Building a Minibinder Interface Against a Bacterial PD(D/E)XK Endonuclease Domain

The starting design is a 65-residue minibinder with two helices, and the prediction finds no dependable way to seat it on its target, a bacterial PD(D/E)XK endonuclease domain-containing protein. The structures described here and the effect of every sequence change are inferred by computation, and none has been measured.

The target sequence is: MGYAMTEPLKKTRIDSQITGMAGEFLVAGKMFKRGLQVSVTMGNAKSIDLFVHNPKIGRTFNVQVKTLRYKNCFPIRRENVTANDIYVFVVLNKEDQDEEFFILPGQTILNNIDHFFGTCYTGEKPSTFPAINYGPLKEYKNNWTLFDLDGTE

The starting binder sequence is: NALELARFDLQLQARSIRRLLRLAREATDPEERRYYLKAAARHAERYVEAAEAFERLEREERRRQ

The first design makes the substitution R46→W in the binder's second helix, where the arginine has no contacts that can be assigned with confidence. The change is predicted to be strongly advantageous. The binder now takes up a defined position, with W46 lying against target residues N112, H115 and F116 and hydrogen bonding to N112. Tryptophan probably suits this patch because it offers both a broad ring for the aromatic neighbors and an NH group for the asparagine. This becomes the best design so far.

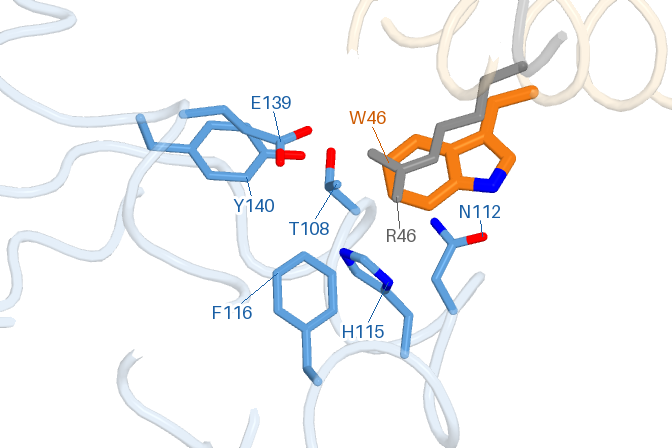
R46→W near target N112, H115 and F116, with the old side chain in gray, the new one in orange and target residues in blue. Dashes in these pictures mark polar contacts in a single prediction; the text follows the consensus of the predictions, so the two can differ.

The next design adds R19→H in the first helix. The arginine hydrogen bonds to the backbone of target E139 and K141 and rests against N143. Histidine is predicted to be severely damaging, and the binder no longer has a reliable placement. Shorter and usually uncharged, it is probably a poor replacement for a side chain that can reach into a loop and donate hydrogen bonds to its carbonyl oxygens. R19 is kept.

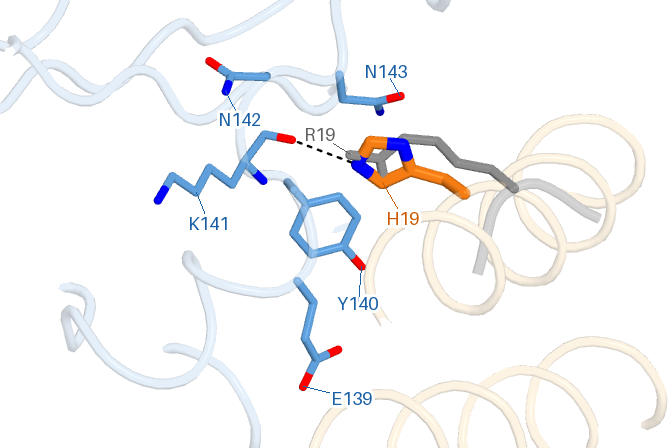
R19→H beside the target loop from E139 to N143.

W46→Y exchanges one aromatic residue for another at the position touching target N112, H115 and F116. The prediction is that this is damaging. Tyrosine keeps the contact and hydrogen bond with N112 but leaves H115 and F116, while binder L5 and D9 lose their interactions with target Q107 and N111, respectively. The inference is that a hydrogen bond to N112 is not enough, and that the larger tryptophan ring is needed to span the patch. W46 stays.

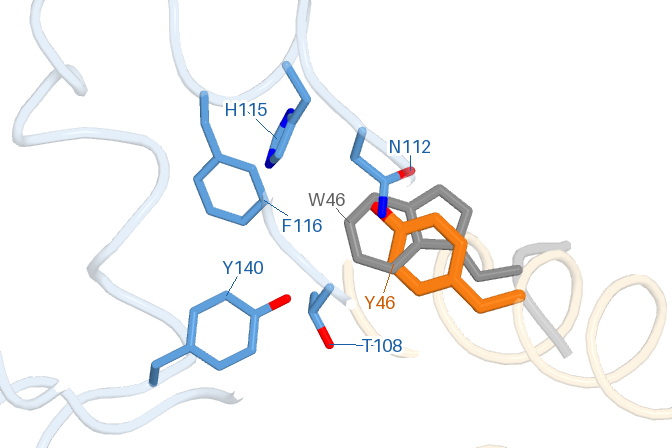
W46→Y with target N112, H115 and F116.

In the first helix, Q11→V replaces a glutamine that touches target E153 and hydrogen bonds to its backbone. This substitution is predicted to be advantageous. Valine gives up the hydrogen bond but contacts L149 and G151 as well as E153, and binder R15 comes to rest against target T145. A compact nonpolar group seems to fit beside L149 better than a long polar one, perhaps because a hydrogen bond at the end of the target chain is worth little in competition with water. V11 joins W46 in the best design so far.

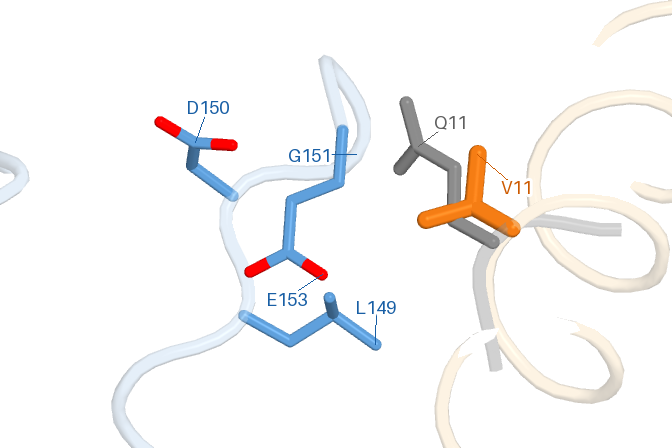
Q11→V with target L149, G151 and E153.

R19→H is now made in the design carrying V11, where the arginine hydrogen bonds to the side of the loop bearing target N143 as well as to the backbone of E139 and K141. A large damaging effect is predicted. Histidine retains the bond to K141 and still touches N143, but the bonds to E139 and N143 are gone. Binder Y35 gains a hydrogen bond to the backbone of target G135, whereas binder L5, V11 and R15 each lose an interaction. Those scattered losses suggest that R19 helps position the whole first helix, and the arginine is retained.

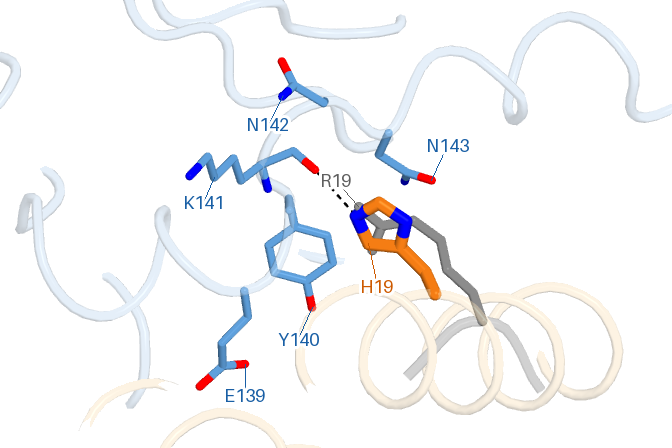
R19→H in the V11 design, with target E139, K141 and N143.

The following design makes L12→F, at a first-helix position where leucine touches only target P105. Phenylalanine is predicted to be advantageous. Its ring keeps P105 and also reaches T108, Y140, L146 and L149, apparently filling a largely hydrophobic hollow that leucine leaves partly empty. Binder L5 loses a backbone hydrogen bond to target Q107 but gains contact with A83, and binder R7 and F8 now meet target G151 and F61, respectively. The best design so far now carries W46, V11 and F12.

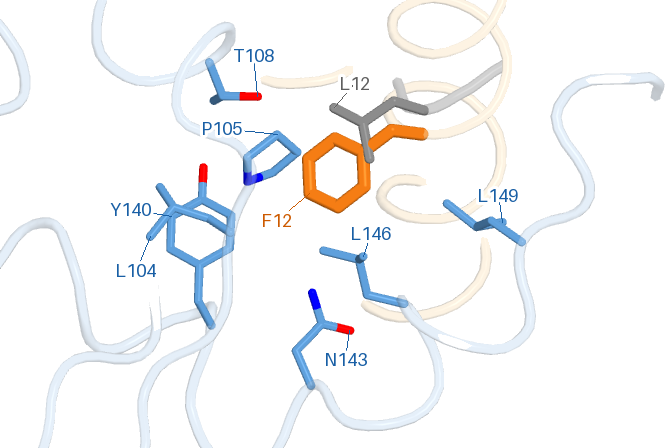
L12→F among target P105, T108, Y140, L146 and L149.

One helical turn along, R15→N shortens a side chain that hydrogen bonds to the backbone of target T145 and lies against L149. The substitution is predicted to be tolerated, with no clear gain or loss. Asparagine keeps the L149 contact without the hydrogen bond, and binder F12 picks up target L104. The bond to T145 thus appears dispensable. With no improvement to carry forward, R15 remains.

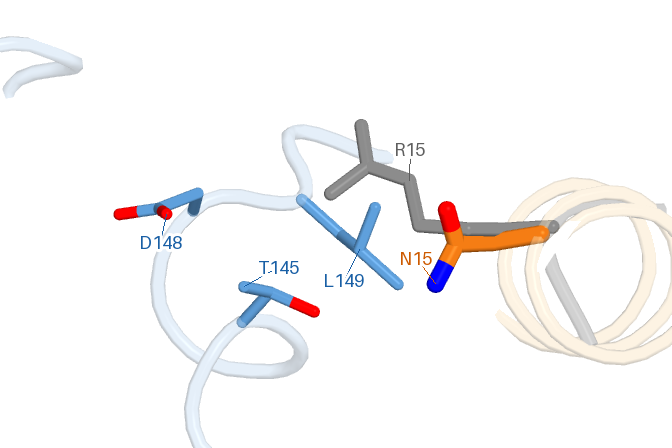
R15→N with target T145 and L149.

R19→H is next placed in the design containing F12, where the arginine still bonds to target E139, K141 and N143. Here it is predicted to be damaging, though less severely than before. Of those hydrogen bonds, histidine again keeps only the one to K141. Although binder F12 gains target L104, binder Y35 loses its bond to the E139 backbone and W46 draws away from target T108 and F116. The better-filled hollow around F12 may cushion the loss without making up for it, so R19 stays.

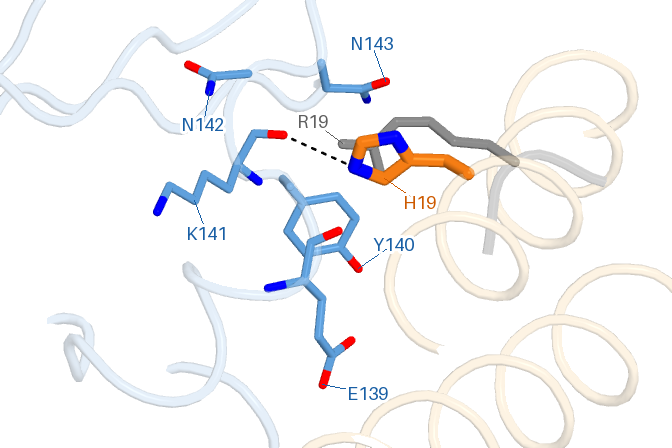
R19→H in the F12 design, with target E139, K141 and N143.

In the second helix, E49→D shortens a glutamate that only grazes target N112. The predicted effect is neutral. Aspartate makes no lasting contact with the target, and since the charge is unchanged and the original contact is marginal, there is probably little to lose. The best design so far keeps E49.

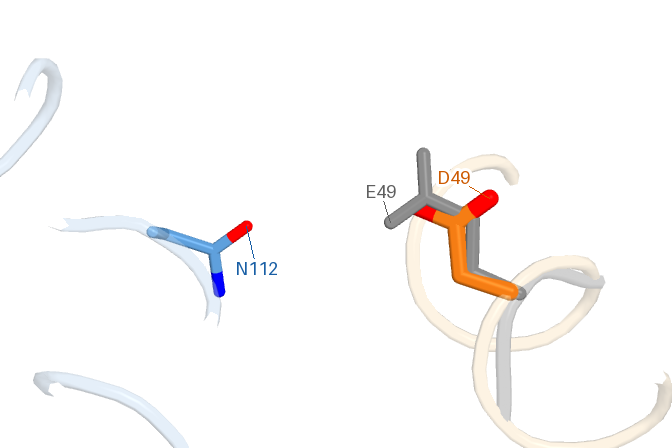
E49→D near target N112.

R19→E reverses the charge of the residue that bonds to target N143 and the backbone of E139 and K141. This design is predicted to be strongly damaged by the change. Glutamate holds no persistent contact with the target. Its carboxylate cannot donate hydrogen bonds to backbone carbonyls and may also be repelled by E139, which would explain the result. The substitution is dropped.

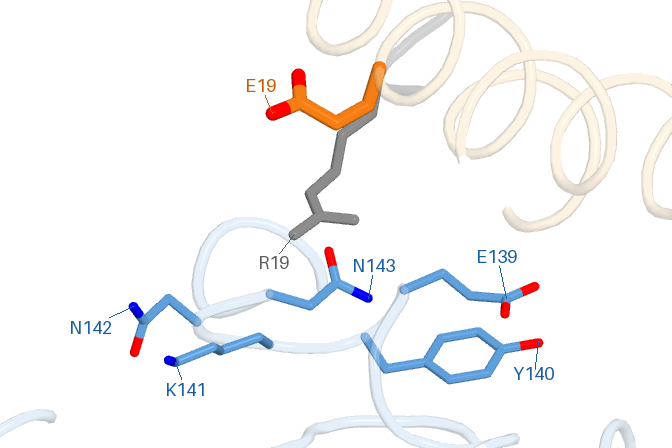
R19→E with target E139, K141 and N143.

D9→Q removes a negative charge from a first-helix position that touches target Q107. Glutamine is predicted to be tolerated, leaving the design about level with the best so far. It keeps Q107 and extends to T108, forming a hydrogen bond there, while binder F12 gains target L104. The added contacts bring no evident benefit, possibly because the new bond merely replaces one to water. D9 is kept.

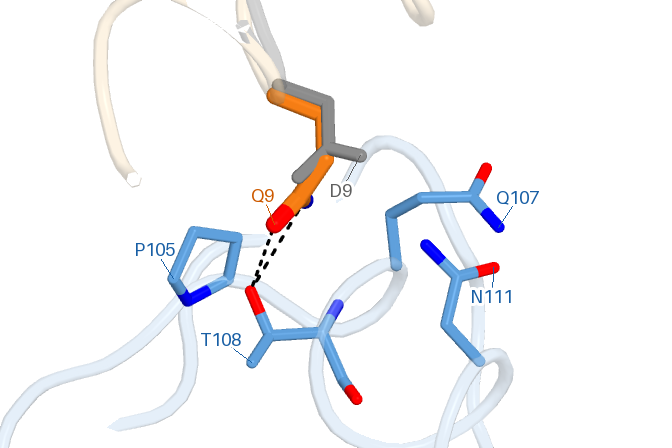
D9→Q with target Q107 and T108.

In the second helix, R42→E replaces an arginine that lies against target H115 and forms a salt bridge with E139. The prediction shows severe damage. The binder no longer settles into a credible position, most likely because an attraction to E139 has become a repulsion, and the contact with H115 may matter too. R42 is retained.

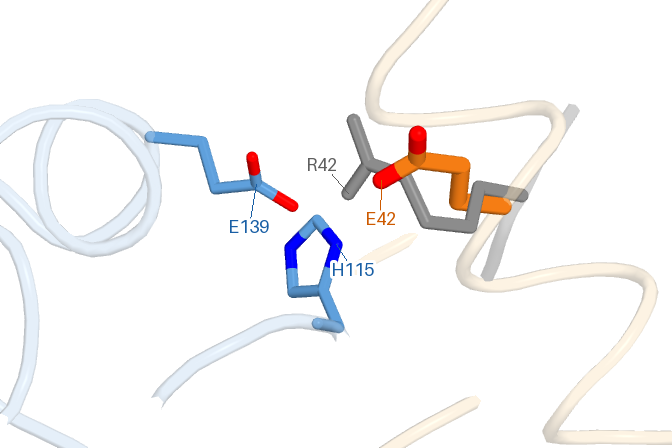
R42→E with target H115 and E139, the variant overlaid on the earlier design's pose.

R19→W puts a large aromatic group in place of the arginine bonded to target E139, K141 and N143. It is predicted to be highly damaging. Tryptophan finds no stable contact with the target, so bulk does not appear to be what this loop needs. Taken with histidine and glutamate, the result points to arginine's combination of reach, positive charge and hydrogen bond donors. The design is set aside.

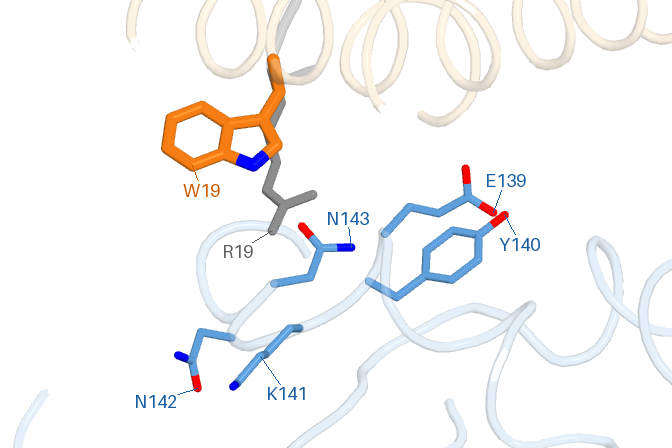
R19→W with target E139, K141 and N143.

R15→M places an uncharged, flexible side chain where arginine touches target L149 and bonds to the backbone of T145. The prediction treats this as tolerated, with essentially no change. Methionine keeps L149 and gives up the hydrogen bond, and binder F12 again gains target L104. As both a polar and a nonpolar replacement are accepted, the position seems to ask for little beyond some contact with L149. R15 is left in place.

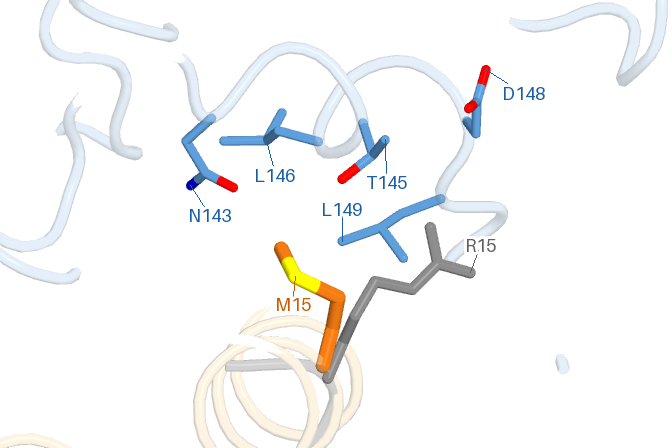
R15→M with target T145 and L149.

Near the start of the first helix, L5→I alters the branching of a side chain that touches target A83, N84 and Q107. No appreciable difference is predicted. Isoleucine keeps N84 and Q107 but loses A83, binder R15 loses its bond to target T145, and binder F12 gains target L104. This edge of the interface is probably not sensitive to the exact shape of the aliphatic group. L5 remains.

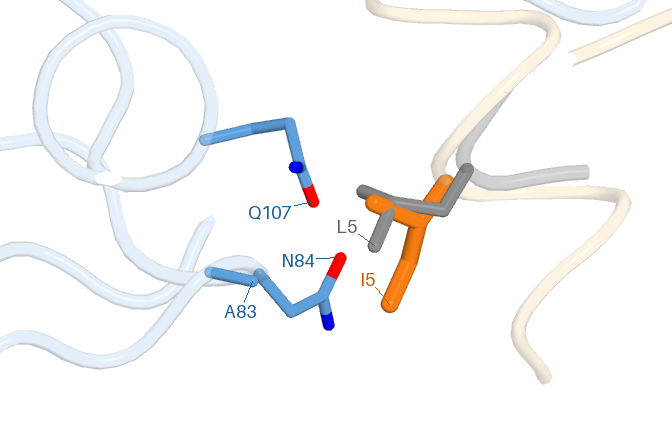
L5→I with target A83, N84 and Q107.

V11→A trims the valine, which in the best design so far touches target E153. Alanine is predicted to be tolerated, performing about as well as valine. It contacts L149 and G151 in place of E153. This fits the idea that the earlier gain at position 11 comes from having a small nonpolar side chain, rather than from valine's particular shape. V11 is kept.

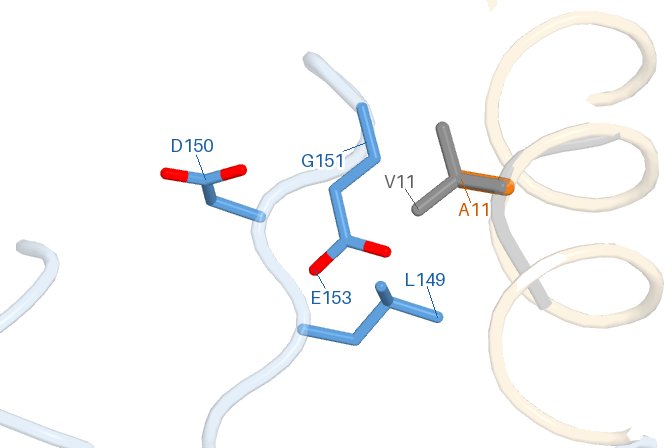
V11→A with target L149, G151 and E153.

The best design overall carries R46→W, Q11→V and L12→F. It is predicted to be far better than the starting design, and its interface is modelled with confidence.

The final binder sequence is: NALELARFDLVFQARSIRRLLRLAREATDPEERRYYLKAAARHAEWYVEAAEAFERLEREERRRQ

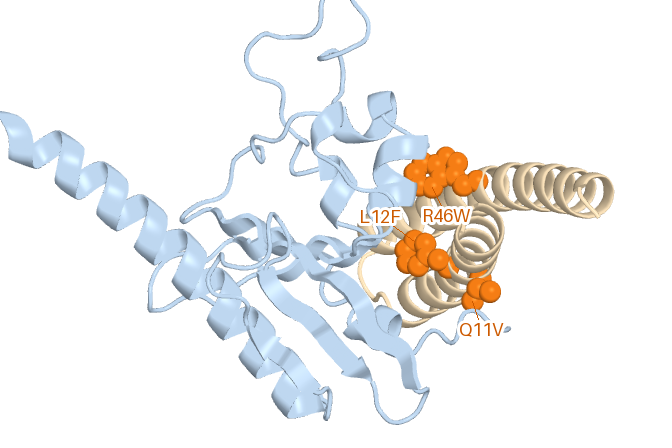
The final complex, with the target in pale blue, the binder in pale orange and the side chains that differ from the start as orange spheres.

Against this target, the predictions favor a pair of aromatic anchors supported by well-placed arginines. Binder position 46 does best with tryptophan, which spans target T108, N112, H115 and F116, and position 12 with phenylalanine, which fills the hollow formed by P105, T108, Y140, L146 and L149. Position 19 calls for arginine to bond with target N143 and the backbone of E139 and K141, and arginine at position 42 supplies a salt bridge to E139. Position 11 prefers a small nonpolar residue, either valine or alanine. Binder F8 beside target R59, F61 and L149, Q13 beside T108, and Y35, A39 and H43 around E139 also take part in the modelled interface, although their importance is untested. Positions 5, 9, 15 and 49 accept the substitutions tried without benefit. The predictions argue against smaller side chains at the aromatic anchors, against histidine or tryptophan at position 19, and against a negative charge at position 19 or 42, close to target E139.